The target is a DUF4242 domain-containing protein from Rhodobacterales.

Target sequence: MKHWLAIHTYSNNETKREWQSPPESGPSTDEEFIRIGTFKNAKCLQQWMGTEDFFFCHWKAETEDDIYQALKELGSDMTLQTVVYESHRFVSAYKLTGEEIAYPPFKPLSE

Starting nanobody, numbered sequentially along the chain: EVQLVESGGGLVQAGGSLRLSCVASGIIISLYVMAWYRQPPGNERDWVATINGKRTRYADSVKGRFTVSRDNAKNTLYLQMNSLEPEDTATYYCWDYNRRIWGQGTLVTVSS

Computed backbone of the complex, before any changes:
Amino acid sequence: MKHWLAIHTYSNNETKREWQSPPESGPSTDEEFIRIGTFKNAKCLQQWMGTEDFFFCHWKAETEDDIYQALKELGSDMTLQTVVYESHRFVSAYKLTGEEIAYPPFKPLSE
Amino acid sequence: EVQLVESGGGLVQAGGSLRLSCVASGIIISLYVMAWYRQPPGNERDWVATINGKRTRYADSVKGRFTVSRDNAKNTLYLQMNSLEPEDTATYYCWDYNRRIWGQGTLVTVSS
Repeated sequence: MKHWLAIHTYSNNETKREWQSPPESGPSTDEEFIRIGTFKNAKCLQQWMGTEDFFFCHWKAETEDDIYQALKELGSDMTLQTVVYESHRFVSAYKLTGEEIAYPPFKPLSE
Repeated sequence: EVQLVESGGGLVQAGGSLRLSCVASGIIISLYVMAWYRQPPGNERDWVATINGKRTRYADSVKGRFTVSRDNAKNTLYLQMNSLEPEDTATYYCWDYNRRIWGQGTLVTVSS
């Protein structure tokens, strides 16, 4: 399983408001949120949401298509435009393993 | 305790229709992301349709033929299945994403 950074951009003001407001049932706990983001081939591990027109999610999945399928199954692809980037190095103070850090393959700077 | 009970399955000829029901106890389904999955004989469980708030989403194989909805007064999730094909033969399960519970399933058999 690989790590991915997803950038989710709201489709419009209506969808931004919906994402940034609690549902009628009230806000989910972090446990409930993570359970909703868990699929056969993809799992949302973290979310970073601020006040901008976008937010970030950290996904674990084999391929980017596994993430797009998860978003489709939730119906989130109707409210978000999503781009994902593979993250070769994952280091978190919340999950220290003692393993050596990974190094991505070198790519020269784009011109 | 929290339970989901599916019903409405049965034998139907190709081209026919069925409506499946999933009655929830111990939860209010309007509060959660709910879905239908199906397991064809000898195969893995596949996603069919999701209802998330007022939005619905469908697998490509059922889009335009199946409709998911809910009735909050009856605390019931529905799957209306039209233009059924033999490939739709499966056990259909109701799924609660939040609590990660399945119902026991209801068998749909579509004969040619």

All structures and outcomes here are computed, with each effect judged by comparing predicted interfaces rather than by measurement.

## Mutant 1

Problem: What do R55D in the binder's CDR2 and R100Y in its CDR3 do to the starting design?

Solution: The mutant ranks lower, so the parent sequence stays. R55 forms a salt bridge with target E18, and R100 hydrogen-bonds to the backbone of target R35 and T38. Aspartate would probably repel E18, but the mutant has no reliable pose in which to check this.

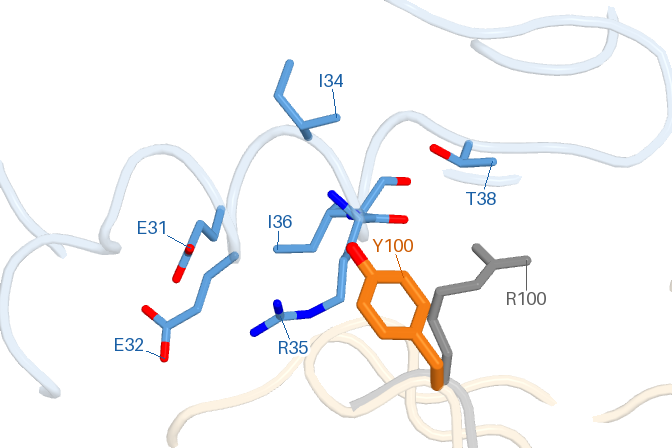
R100Y overlaid on the parent's pose near target R35 and T38, with the old side chain gray, the new one orange and target residues blue. Only one of the repeated predictions is pictured each time, with dashes for its possible hydrogen bonds; only those that persist from model to model count as bonds in the text.

## Mutant 2

Problem: How does N52Y in CDR2 fare together with R100Q?

Solution: Predicted affinity increases, and this becomes the parent sequence. Y52 trades a hydrogen bond to the backbone of target L74 for packing against S25, G26 and L74. Q100 keeps the bond to the target's R35 backbone without placing a positive charge beside that arginine. Either change could outweigh the packing lost at binder L31, T50 and R55.

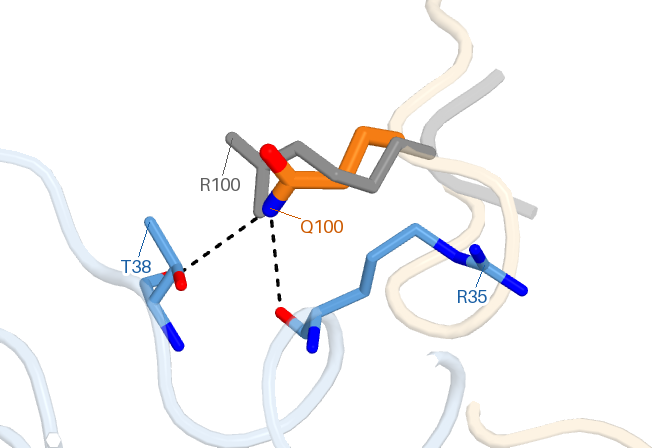
R100Q beside target R35 and T38.

## Mutant 3

Problem: What follows from Y52F and Y58W in CDR2, plus Y97T in CDR3?

Solution: The mutant is far inferior by the score and is dropped. In the parent, Y58 only grazes target K72, whereas Y97 lies against target I36, F39 and L74 and hydrogen-bonds to E73. Threonine may be too short for that hydrophobic patch, though no dependable pose emerges.

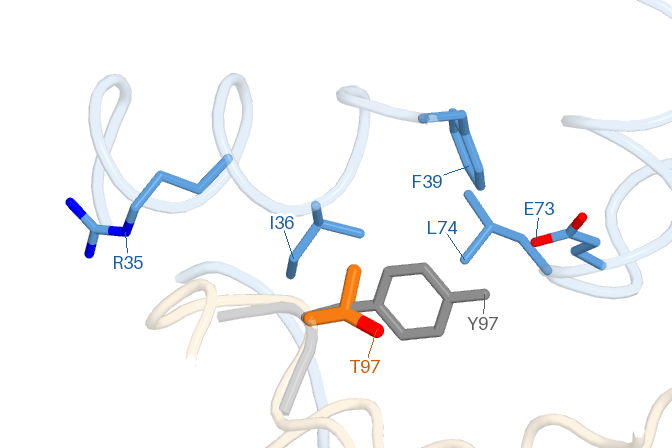
Y97T overlaid on the parent's pose near target I36, F39, E73 and L74.

## Mutant 4

Problem: Does Y52F behave differently with Y97S and with Y58 left alone?

Solution: Again the mutant ranks far lower and is discarded. Its pose is uncertain even without W58. A small polar residue at 97 plausibly leaves the target's hydrophobic patch uncovered, but both mutants also carry Y52F.

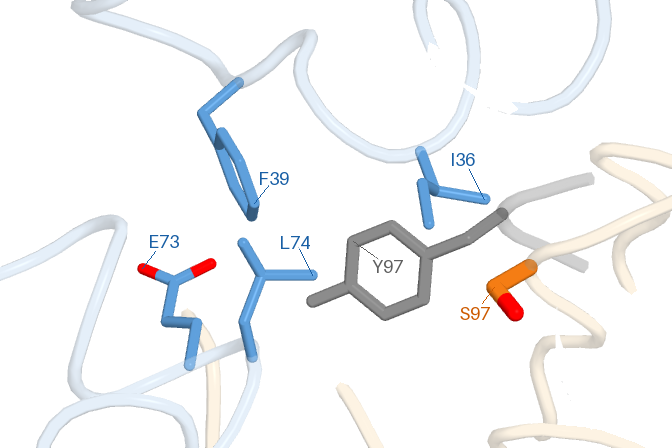
Y97S near target I36, F39, E73 and L74.

## Mutant 5

Problem: What happens with the charge changes R57E in CDR2 and N98R in CDR3?

Solution: Predicted affinity decreases sharply, and the parent sequence stays. R57 pairs with target D77, while N98 sits against target E32 and I36 and bonds to R35 through its backbone. The mutant cannot be placed with confidence, but E57 could repel D77, and R98 could repel R35.

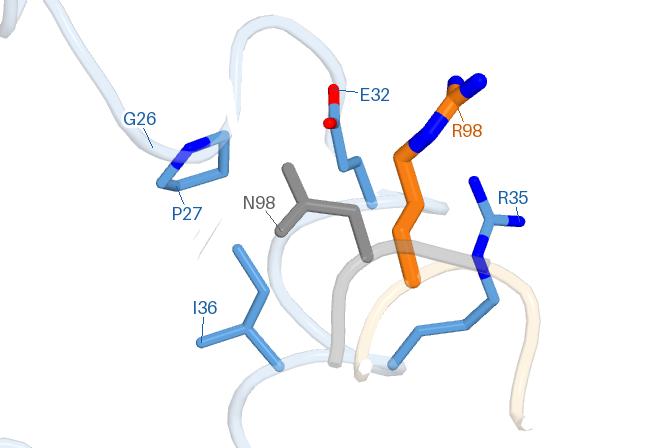
N98R overlaid on the parent's pose near target E32, R35 and I36.

## Mutant 6

Problem: How do I29S in CDR1 and R57L compare with the parent sequence?

Solution: The modelled interaction gets stronger, and both mutations are kept. Position 29 has no lasting target contact before or after. L57 gives up the salt bridge to target D77 and the bond to the K72 backbone, and rests against L74 and G75, suggesting that nonpolar packing serves well here. Elsewhere, binder K54 gains a salt bridge to target E24, and Y97 loses its bond to target E73.

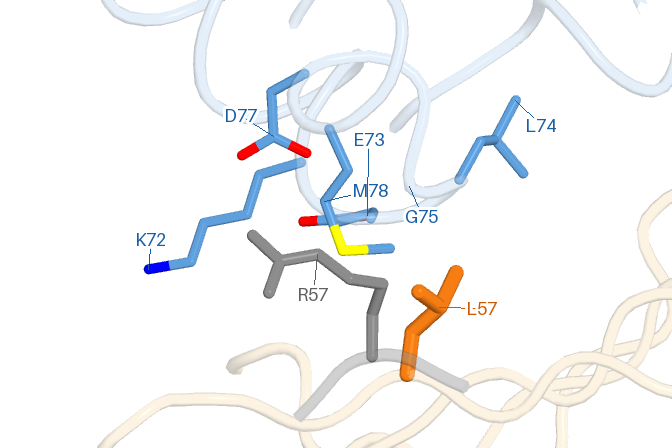
R57L beside target K72, L74, G75 and D77.

## Mutant 7

Problem: What is the effect of Y32P in CDR1, combined with Y52F and N98G?

Solution: The mutant ranks about level, so the parent sequence is retained. P32 keeps contact with target S25 but loses G26, while F52 reaches target G26 and I36 as well as L74. G98 retains the backbone bond to target R35 but loses the side-chain one. New contacts from binder S30 and L31 may offset the losses. Phenylalanine at 52 is tolerable, at least in this company.

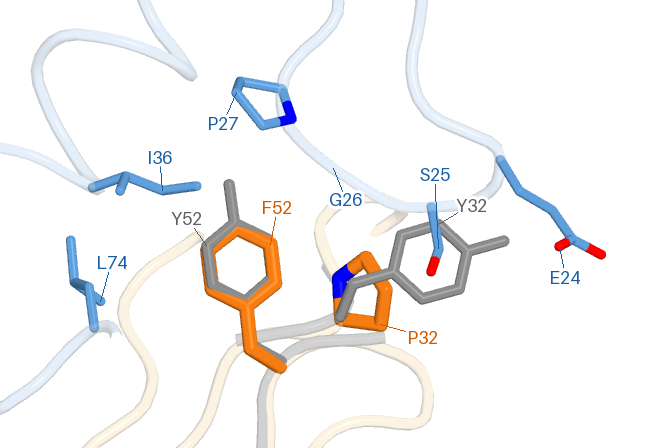
Y52F and Y32P near target S25, G26, I36 and L74.

## Mutant 8

Problem: What if Y52N and Q100R restore the starting residues at those positions?

Solution: The modelled interaction gets much weaker, so Y52 and Q100 stay. The reversal removes the ring from target L74 and returns a positive charge beside target R35, leaving no trustworthy pose. This agrees with mutant 2 but still does not separate the two positions.

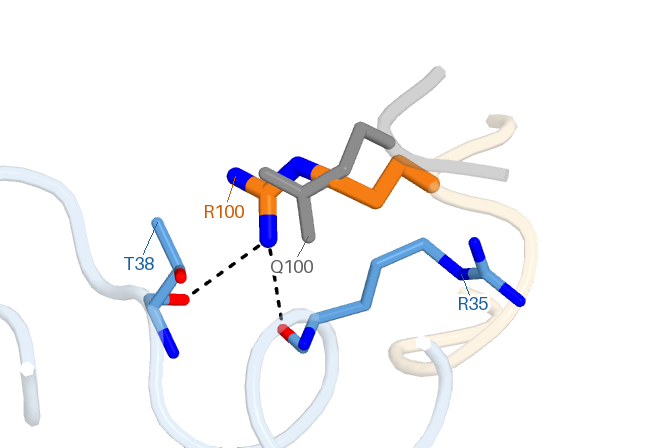
Q100R beside target R35 and T38.

## Mutant 9

Problem: How does the binder respond to G53N in CDR2 with Y97I?

Solution: It ranks far lower, and neither mutation is kept. G53 only brushes target S25, whereas Y97 covers target I36, F39 and L74. Isoleucine is hydrophobic, but its short, branched shape may fit poorly, or N53 may disturb the loop. With the pose unresolved, both explanations remain open.

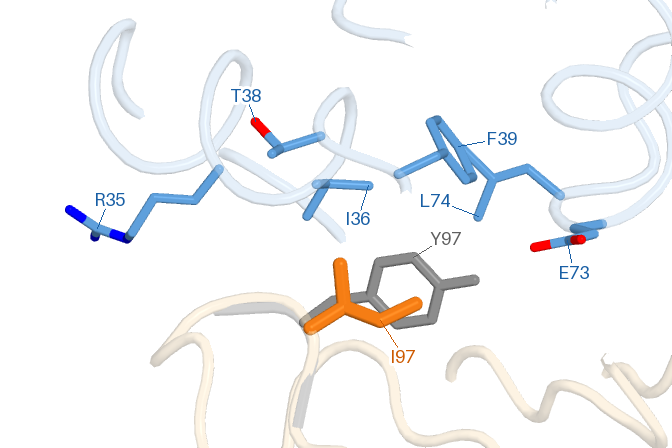
Y97I overlaid on the parent's pose near target I36, F39 and L74.

## Mutant 10

Problem: What comes of replacing two tyrosines through Y32K and Y52H?

Solution: Predicted affinity decreases steeply, and the parent sequence stands. Y32 lies along target S25 and G26, and Y52 against target L74. Lysine and the more polar histidine ring probably suit these uncharged surfaces less well, although the model settles on no clear pose.

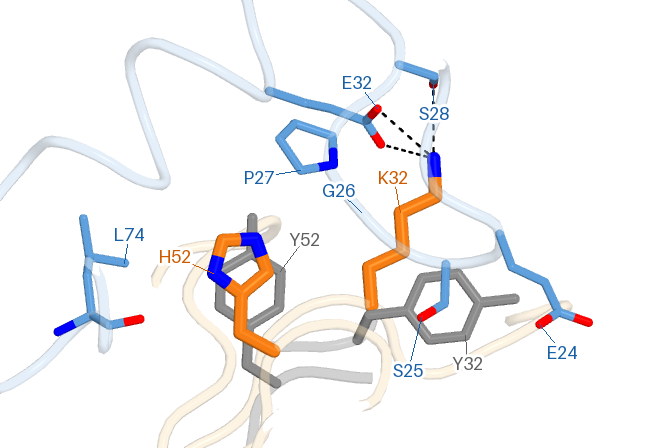
Y32K and Y52H near target S25, G26 and L74.

## Mutant 11

Problem: Where do S30K in CDR1 and Y97M leave the design?

Solution: The mutant is superior by the score and becomes the parent sequence. S30 has no persistent contact, but K30 forms a salt bridge with target E32. M97 packs against target F39 and L74, though no longer I36, and binder N98 loses its side-chain bond to target R35. The new charge pair may drive the gain, while flexible methionine appears an adequate substitute for the ring.

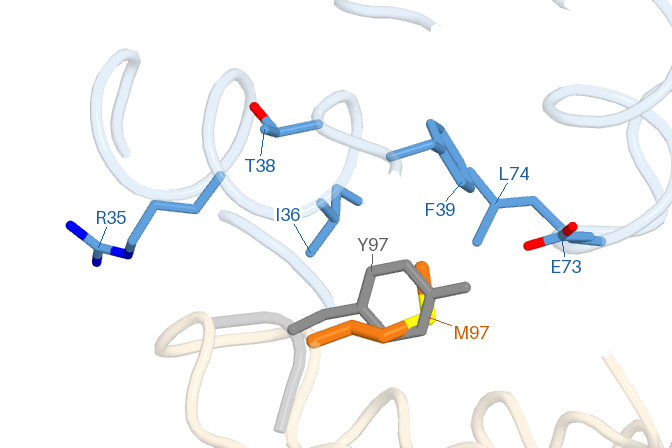
Y97M among target I36, F39 and L74.

## Mutant 12

Problem: What results from one mutation in each CDR: V33A, G53K and R99E?

Solution: The mutant ranks higher, and all three are carried forward. A33 has less contact with target I36 than valine does, K53 just reaches target E18 and W19, and position 99 loses its faint contact with target R35. These contacts explain little. The benefit may be indirect, since binder M97 now packs against target I36 and N98 regains its side-chain bond to target R35.

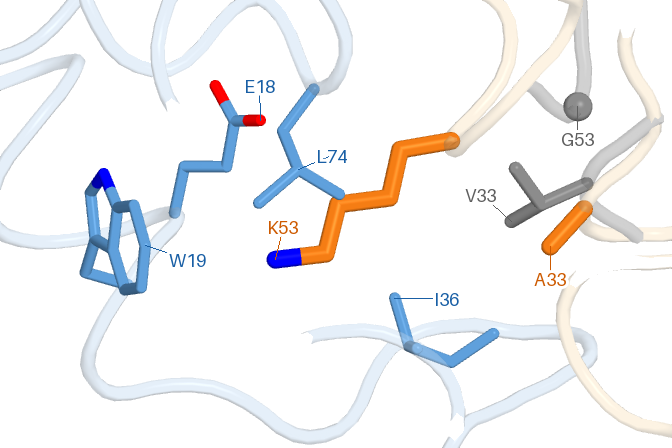
V33A and G53K near target E18, W19 and I36.

## Mutant 13

Problem: How do Y32F and N98M affect the interface?

Solution: The modelled interaction gets weaker, so the parent sequence stays. F32 still lies along target S25, G26 and P27 but loses I36. M98 packs against target E32 and I36 and keeps the backbone bond to R35, but not the side-chain bond. The added packing apparently does not repay these losses.

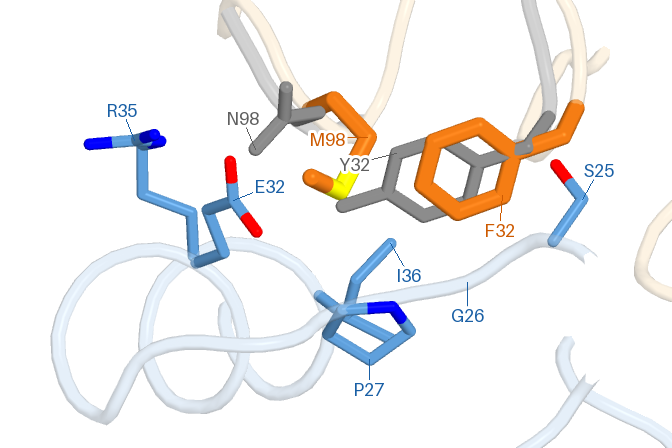
Y32F and N98M near target P27, E32, R35 and I36.

## Mutant 14

Problem: What does Y52F do alongside N98Y and Q100S?

Solution: The mutant is far inferior by the score and is set aside. F52 holds target I36 and L74 but loses P27. Y98 packs against target E32, R35 and I36 without asparagine's hydrogen bonds, and S100 loses steady contact altogether. Binder M97 also leaves target I36. Losing the bonds to target R35 plausibly costs more than a new backbone bond from binder R45 to target K40 returns.

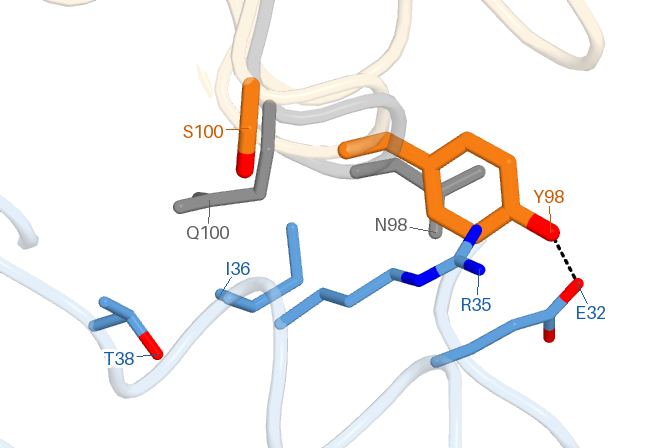
N98Y and Q100S near target E32, R35, I36 and T38.

## Mutant 15

Problem: How does the pair Y52D and N98F perform?

Solution: Predicted affinity decreases greatly, and the pair is rejected. No convincing pose is found. Aspartate would put a charge where Y52 meets the nonpolar target residues P27, I36 and L74, and the F98 side chain cannot hydrogen-bond to target R35. Either could be costly.

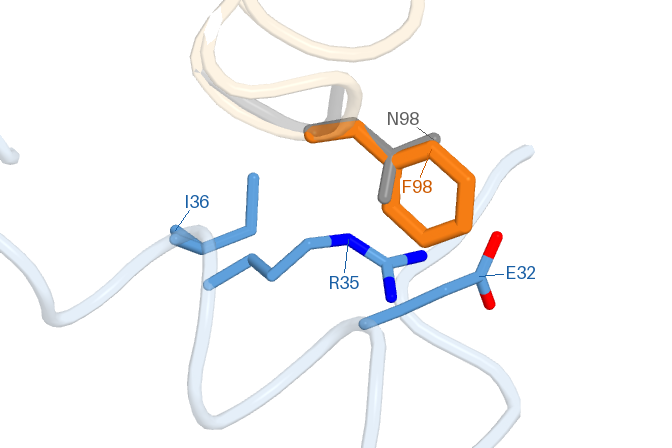
N98F overlaid on the parent's pose near target E32, R35 and I36.

## Mutant 16

Problem: What happens with a larger ring, Y52W, and a shorter amide, Q100N?

Solution: The mutant ranks far lower, and the parent sequence remains. Tryptophan may crowd the space between target P27, I36 and L74, and asparagine may fall short of the target's R35 backbone. Without a credible pose, both ideas are tentative.

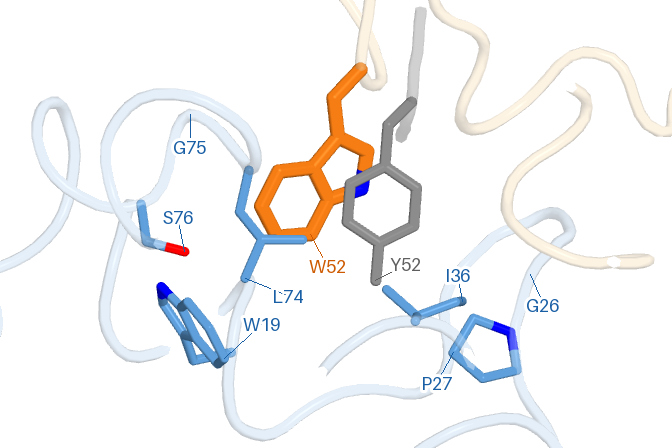
Y52W near target P27, I36 and L74.

## What the predictions favor

The best design is mutant 12, which ranks far higher than the start and has a confidently predicted interface. It carries I29S, S30K, V33A, N52Y, G53K, R57L, Y97M, R99E and R100Q.

Final sequence: EVQLVESGGGLVQAGGSLRLSCVASGIISKLYAMAWYRQPPGNERDWVATIYKKRTLYADSVKGRFTVSRDNAKNTLYLQMNSLEPEDTATYYCWDMNEQIWGQGTLVTVSS

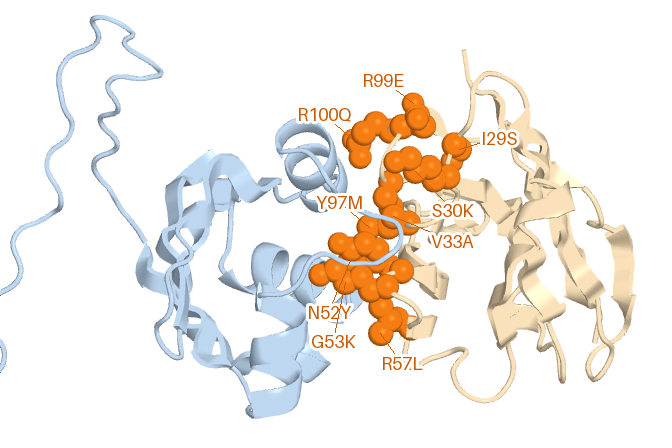
The final complex, with the target pale blue, the binder pale orange and side chains that differ from the start as orange spheres.

The predictions favor covering the target's P27, I36, F39 and L74 with tyrosines at binder positions 32 and 52, leucine at 57, and methionine or tyrosine at 97. Beside target R35, they favor neutral hydrogen-bonding amides, N98 and Q100.

Complementary charges surround this core: binder K30, K54 and R55 meet target E32, E24 and E18, while binder E44 and D60 meet target K40 and K72. Binder Y37, W47 and T50 hold the target's K72–E73 stretch, though these and the framework charges are never varied.

The predictions argue against short or branched residues at 97, bulky ones at 98, shortening 100, acidic residues at 55 or 57, and small polar residues, histidine or tryptophan at 52. Because every mutant combines mutations, these preferences are inferences rather than isolated effects.